Mutating a minibinder against a Caldivirga Roadblock/LC7 family protein

Target, a Roadblock/LC7 family protein from Caldivirga: MEVSGLRSEINRLLQSELDDVDGIIAVALVSTNGLPLGFVQRGNLNISSVDLSLFSTLMTNVINRIRRINPDSWFINFKHRVVIINGDQYSVIIINNNDLSIIAVFENYVDINILTYRLINDLDLLSNLISGPLGK

Starting minibinder: MPRITIIRDDGRTIILESKYSSEELRRIVEESDDPESREVLKRVKKGSPILDLIYVLLLVPYFKVIEI

Folding the sequences together gives this model.
Amino acid sequence: MEVSGLRSEINRLLQSELDDVDGIIAVALVSTNGLPLGFVQRGNLNISSVDLSLFSTLMTNVINRIRRINPDSWFINFKHRVVIINGDQYSVIIINNNDLSIIAVFENYVDINILTYRLINDLDLLSNLISGPLGK
Amino acid sequence: MPRITIIRDDGRTIILESKYSSEELRRIVEESDDPESREVLKRVKKGSPILDLIYVLLLVPYFKVIEI
Repeated sequence: MEVSGLRSEINRLLQSELDDVDGIIAVALVSTNGLPLGFVQRGNLNISSVDLSLFSTLMTNVINRIRRINPDSWFINFKHRVVIINGDQYSVIIINNNDLSIIAVFENYVDINILTYRLINDLDLLSNLISGPLGK
Repeated sequence: MPRITIIRDDGRTIILESKYSSEELRRIVEESDDPESREVLKRVKKGSPILDLIYVLLLVPYFKVIEI
């Protein structure tokens, strides 16, 4: 089940990001309920797909915080909701739509504008792949 | 200091900034009685270099708003 077909195609797409962008450390595709659908990482960094899936499941905390700041709910209505968390050594970007999140861990030198656009395109393509015949 | 950037459709950003260092955030989360924190702690991989980033999302209600 997890070796061929849809999972393999998802992981191939995620791996292309690691191959093309030096500073990306790990990439995951996760359902909004926390189910890891794909996961790739660079080398041996002690990162698990469960760690990345938690960004998707905890996104509700960000949404609720934004609603308290601005109750007009503008963020929840975006086609792509983009959140970046900057840490001391690594950063993470979380991009979700109504069904899926793509999450990337990256080194702080990476051009965030380029990374964001690449990952939005990946999320759209993966959403179509999963909702199409293969996702059934 | 860890921070969260949220990108709006109009190109403006909201920035939420921690008043605590990454180490302090880890201590707060790992010592918390909060059920959500306890559940996350059961699931994370110990020693992961991104634990502080996960913990940021548990403490986002306490972050200072810098920009809207």

All structures and outcomes described here were computed, not measured, and remain unverified predictions.

1. The Met1Lys + Leu53Ala variant's predicted affinity fell far below that of the template, the best design so far and at this point the starting sequence. Leu53, in the binder's third helix, had packed against the target's Phe55, Tyr90, Ser91 and Val92. Alanine reached the target's Ile85 but lost Tyr90 and Ser91. Neither residue at position 1 made steady contact, so the smaller hydrophobic side chain was the likelier cause.

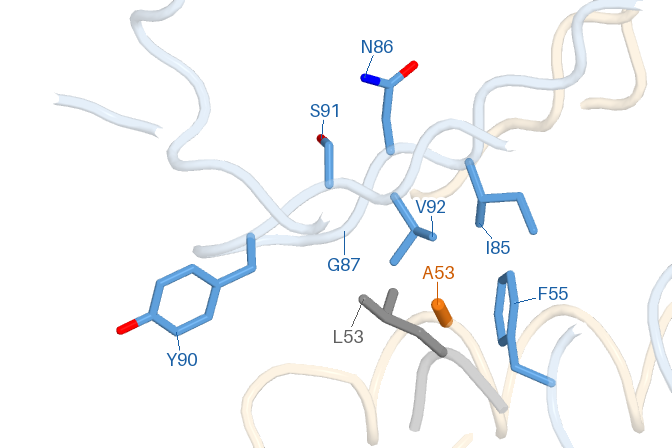
Leu53Ala near the target's Phe55, Ile85, Tyr90 and Val92, with the old side chain gray, the new one orange and target residues blue. The close-ups each come from a single predicted structure, whose polar contacts are dashed; some don't hold up in repeat predictions, and the text doesn't count them.

2. The interface of Met1Glu + Arg3Glu was likely worse than the template's. Position 1 again lacked steady contact. In the binder's first strand, Glu3 kept the backbone hydrogen bonding to the target's Asn86 but lost arginine's packing against it. Binder Ser22 also lost its hydrogen bond to the target's Asp88, near which added negative charge may have been unwelcome.

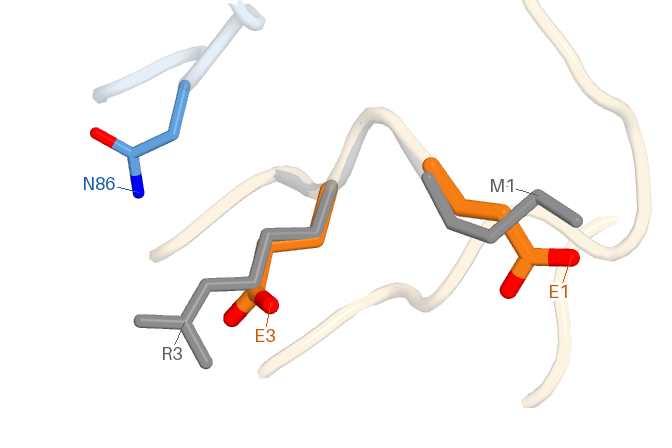
Arg3Glu and Met1Glu, shown with the target's Asn86.

3. With Lys45Leu, the binder was predicted to bind more strongly, and this variant became the template. In the loop after the binder's second helix, Lys45 had packed against the target's Asn46 and Ser48 and hydrogen-bonded to Asn46. Leucine gave up that bond, kept the packing and a backbone hydrogen bond to the target's Asp51, and added contact with its Ile47. A shorter, less flexible side chain may have settled more easily against this target loop.

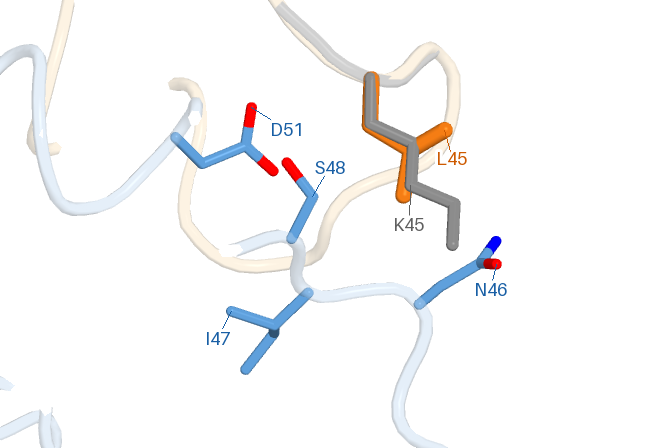
Lys45Leu beside the target's Asn46, Ile47, Ser48 and Asp51.

4. The Ile7Trp + Phe63Asp variant's predicted affinity dropped sharply, and the model could not place it reliably on the target. Ile7, in the binder's first strand, had paired backbones with the target's Val82 and packed against it. Loop residue Phe63 had hydrogen-bonded through its backbone to the target's Arg65. Tryptophan may have crowded the strand pairing, or aspartate may have unsettled the binder's fold.

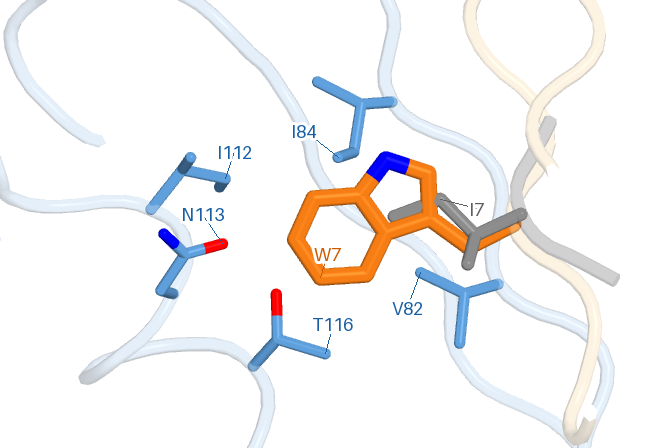
Ile7Trp with the target's Val82, Ile84, Ile112, Asn113 and Thr116.

5. For Ile7Val + Glu36Tyr, the modelled interface was poorer than the template's. Val7 preserved the backbone pairing with the target's Val82 but no longer packed against it. In the binder's second helix, Tyr36 still touched the target's Leu58 but lacked glutamate's hydrogen bond to its Asn61. Either loss could have mattered.

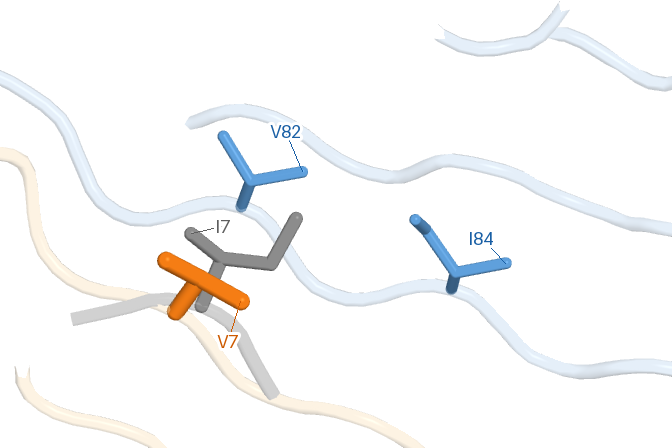
Ile7Val next to the target's Val82 and Ile84.

6. Carrying Ile6Val + Val60Lys, the binder was expected to bind far less strongly, and no dependable complex emerged. Ile6, in the first strand, had rested on the target's Val62, Ile66, Trp74 and Val83, and Val60, in the third helix, on its Asn61, Val62 and Arg65. Valine would fill the hydrophobic patch less fully, while lysine would bring a positive charge close to that arginine.

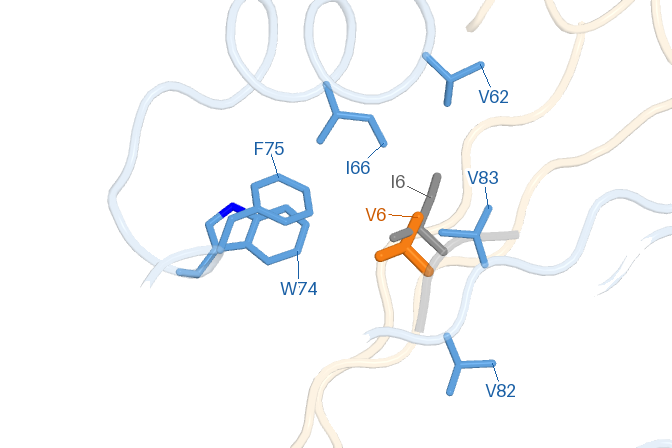
Ile6Val among the target's Val62, Ile66, Trp74, Phe75 and Val83.

7. The Ser22Arg + Pro49Glu variant's computed affinity decreased greatly, with no trustworthy binding position. Ser22, in the binder's first helix, had hydrogen-bonded to the target's Asp88, and loop residue Pro49 had packed against its Asn46, Ile47 and Tyr90. Arginine could in principle pair with aspartate, but its bulk, or the exchange of a rigid, nonpolar proline for a flexible acid, may have outweighed any benefit.

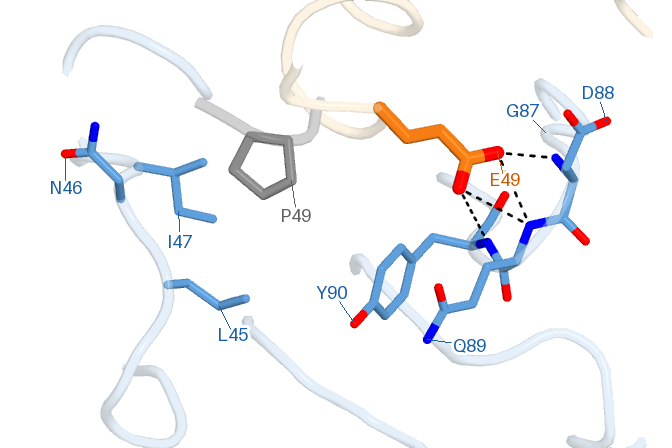
Pro49Glu near the target's Asn46, Ile47, Asp88 and Tyr90.

8. The interface of Ile50Lys + Leu58Phe was likely much worse than the template's, and its arrangement stayed uncertain. Ile50, in the loop before the binder's third helix, had nestled against the target's Ile47, Phe55 and Val105, a hydrophobic site poorly suited to a charge. Within that helix, binder Leu58 had touched the target's own Leu58, where a phenyl ring may also have fitted badly.

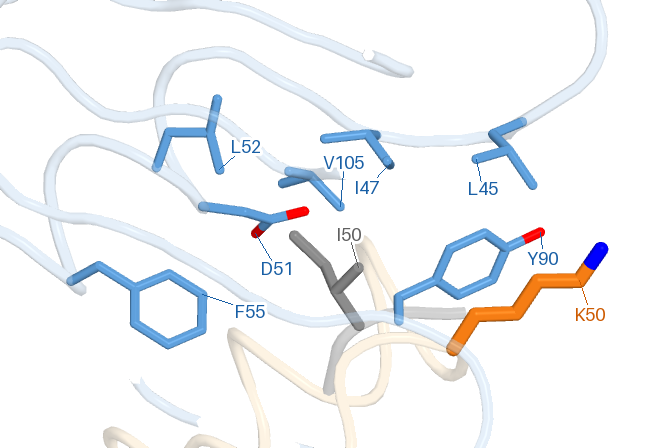
Ile50Lys with the target's Ile47, Asp51, Phe55, Tyr90 and Val105.

9. With Pro61Ile, the binder was predicted to bind much more weakly. Pro61, at the end of the third helix, had made a backbone hydrogen bond to the target's Arg65. Isoleucine packed against the target's Leu58 instead, and the binder shifted. Binder Arg43 gained a salt bridge to the target's Asp51, but binder Ile6 left the target's Val62 and Ile66. Proline probably held a backbone shape that kept the binder properly seated.

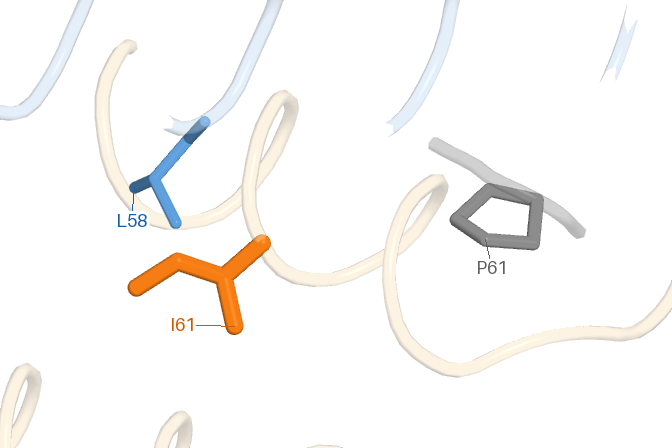
Pro61Ile and the target's Leu58, with the old binder laid onto the new pose.

10. The Arg3Phe + Leu16Met variant's predicted affinity fell steeply. Phe3 kept the backbone pairing with the target's Asn86 and added packing there. In the binder's second strand, Leu16 had only grazed the target, whereas methionine packed against its Val62, Arg65 and Ile66. Elsewhere, binder Ser22 lost the target's Asp88, and binder Leu45 lost its packing on the target's Ile47 and Ser48. These mixed changes did not readily explain so large a decline.

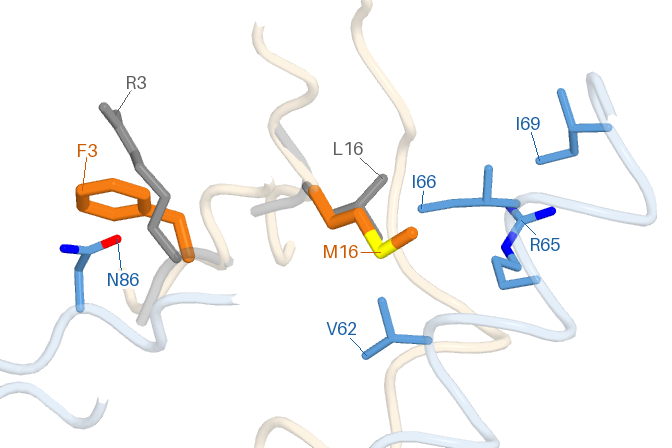
Arg3Phe and Leu16Met with the target's Val62, Arg65, Ile66, Ile69 and Asn86.

11. For Pro2His + Arg8Gly, the modelled interface was better than the template's, so both first-strand mutations were carried forward. Pro2 had hardly reached the target's Asn86, while histidine packed against its Gly87. Arg8 had hydrogen-bonded to the backbone of the target's Ser73 and packed on its Trp74 and Phe78; glycine merely brushed Phe78. The histidine contact or extra backbone freedom may have helped, but the contacts alone left the gain unexplained.

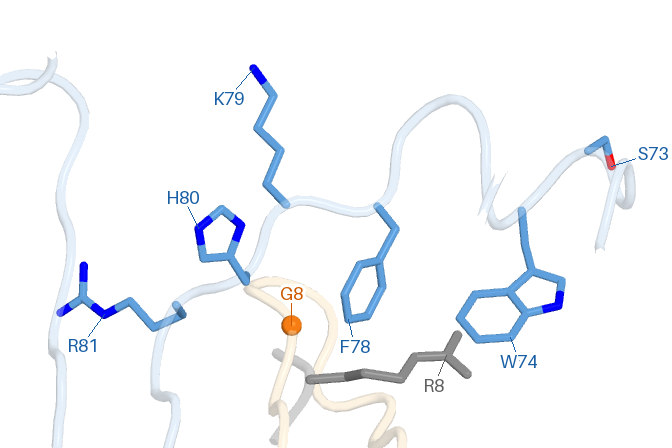
Arg8Gly near the target's Ser73, Trp74, Phe78 and Lys79.

12. Given Glu36Leu + Val40Ala, both in the second helix, the binder was expected to bind far less strongly. Leu36 kept contact with the target's Leu58 but, like tyrosine earlier, lost the hydrogen bond to its Asn61. Val40 had also packed on that target leucine, whereas alanine only skimmed the target's Leu54. The helix thus gave up both a polar anchor and hydrophobic cover, which plausibly explained the decline.

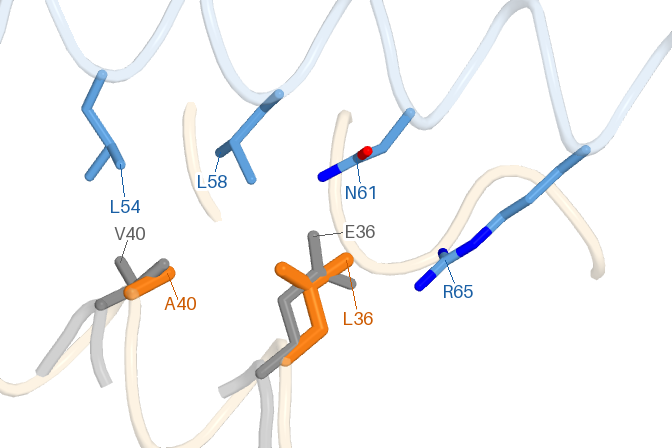
Glu36Leu and Val40Ala facing the target's Leu54, Leu58, Asn61 and Arg65.

13. The Pro61Tyr variant's computed affinity decreased greatly. In this template, binder Pro61 made only glancing contact with the target's Arg65, while tyrosine packed against its Asn61, Val62 and Arg65. However, binder Glu36 lost the target's Leu58 and Asn61, and binder Ile14 lost the target's Ile66. As with isoleucine, a larger residue here seemed to gain local contact by disturbing the fit elsewhere.

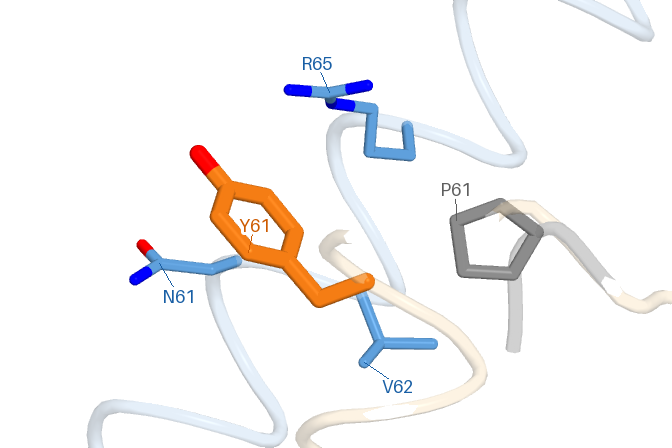
Pro61Tyr with the target's Asn61, Val62 and Arg65, the old binder laid onto the new pose.

14. The interface of Leu16Ala + Ser48Asn was likely far worse than the template's. Binder loop residue Ser48 had hydrogen-bonded to the target's Asp51 and the backbone of its Asn46; the longer asparagine made neither bond and scarcely met the target. Neither residue at position 16 held a steady target contact, although alanine could have weakened the binder's own packing.

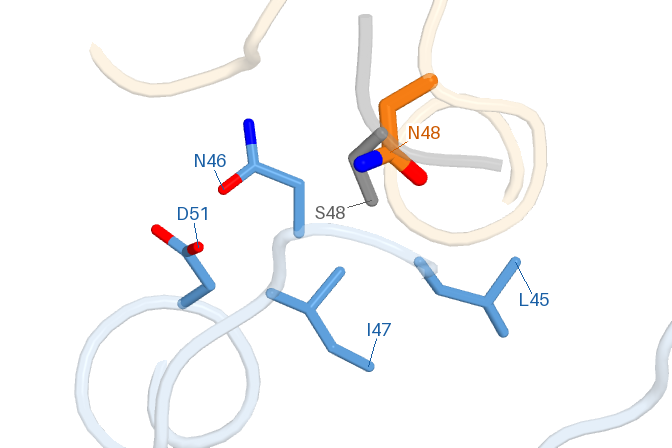
Ser48Asn beside the target's Leu45, Asn46, Ile47 and Asp51.

15. With Thr13Lys + Leu45Thr, the binder was predicted to bind more strongly, and this variant became the template. Position 13, in the second strand, made no steady contact before or after. Thr45 gave up leucine's packing on the target's Ile47 and Ser48 but added hydrogen bonds to its Ser48 and Asp51, while the binder's own Ser48 let go of that aspartate. A compact hydroxyl side chain plausibly suited this polar site, though Lys13 may have contributed indirectly.

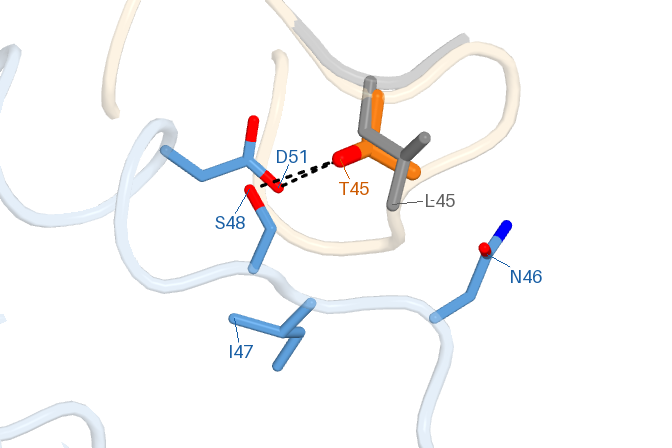
Leu45Thr with the target's Asn46, Ile47, Ser48 and Asp51.

16. The Arg43Glu + Leu57Val variant's predicted affinity decreased. In the binder's second helix, Glu43 packed on the target's Leu54 as arginine had, but reversed the charge. Leu57, in the third helix, had spanned the target's Phe55, Leu58 and Ile85, and valine no longer reached Ile85. Being shorter and less favorable in helices, valine was a reasonable suspect.

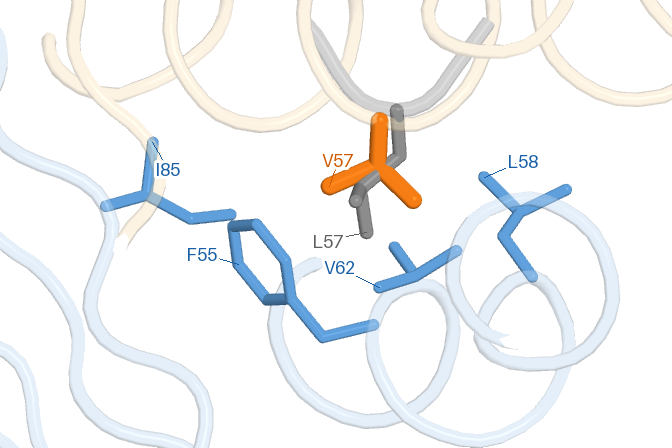
Leu57Val against the target's Phe55, Leu58, Val62 and Ile85.

17. For Ile50Val + Leu57Val, the modelled interface was poorer than the template's. Binder Val57 again fell short of the target's Ile85. Binder Ile50 had touched the target's Ile47, Phe55, Tyr90 and Val105, of which valine retained only Val105. Both mutations preserved hydrophobic character but probably left the site underfilled.

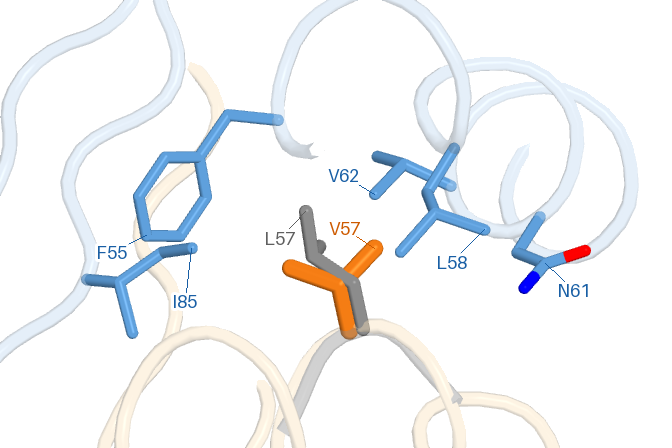
Leu57Val with the target's Phe55, Leu58, Asn61, Val62 and Ile85.

18. Carrying Arg12Ala + Ile50Trp, the binder was expected to bind less strongly. Alanine removed the packing of Arg12, in the second strand, against the target's Trp74. Trp50 touched the target's Asn46, Ile47 and Tyr90 and hydrogen-bonded to its Asp51, but lost Phe55 and Val105. The large ring may have been unable to sit where isoleucine had.

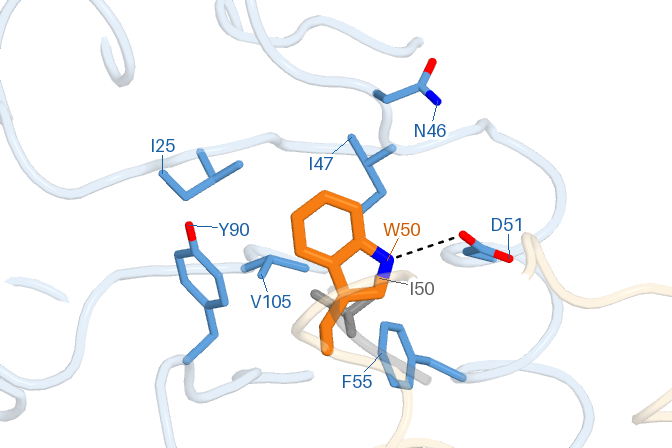
Ile50Trp among the target's Asn46, Ile47, Asp51, Phe55, Tyr90 and Val105.

The best design was variant 15, which differed from the start by Pro2His + Arg8Gly + Thr13Lys + Lys45Thr. Its modelled interface was confident, and its predicted binding far better than that of the starting minibinder.

Final sequence: MHRITIIGDDGRKIILESKYSSEELRRIVEESDDPESREVLKRVTKGSPILDLIYVLLLVPYFKVIEI

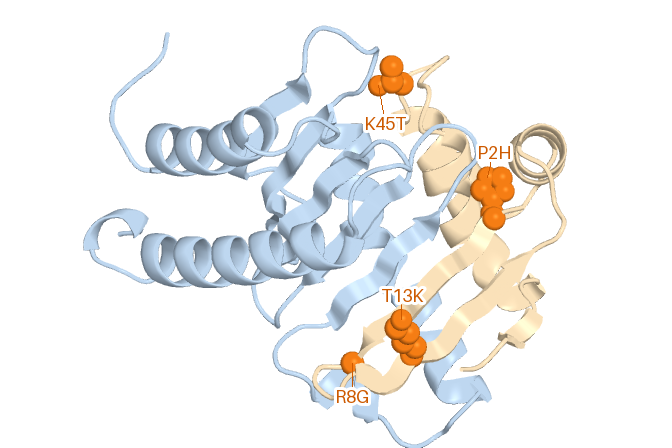
The whole final complex, with the target pale blue, the binder pale orange and the side chains that differ from the start as orange spheres.

For this target, the predictions favored a binder strand whose backbone paired with the target's Val82, Ile84 and Asn86, with binder Ile6 and Ile7 supplying hydrophobic packing. They also favored well-fitted aliphatic side chains at binder Ile50, Leu53 and Leu57, covering the target's Phe55, Ile85, Tyr90 and Val105, with binder Val40 on the target's Leu58 and binder Val60 on its Val62 and Arg65.

Around these hydrophobic contacts, the preferred designs used small hydroxyl side chains, binder Thr45 and Ser48, against the target's stretch from Asn46 to Asp51. They kept binder Glu36 hydrogen-bonded to the target's Asn61, binder Ser22 to its Asp88, and proline at binder position 61.

The predictions argued against shortening the hydrophobic anchors, putting charges or large rings in their place, and replacing Pro61 to gain local contacts. Most mutations were tested in pairs, so the evidence for individual residues was firmest at binder positions 45 and 61.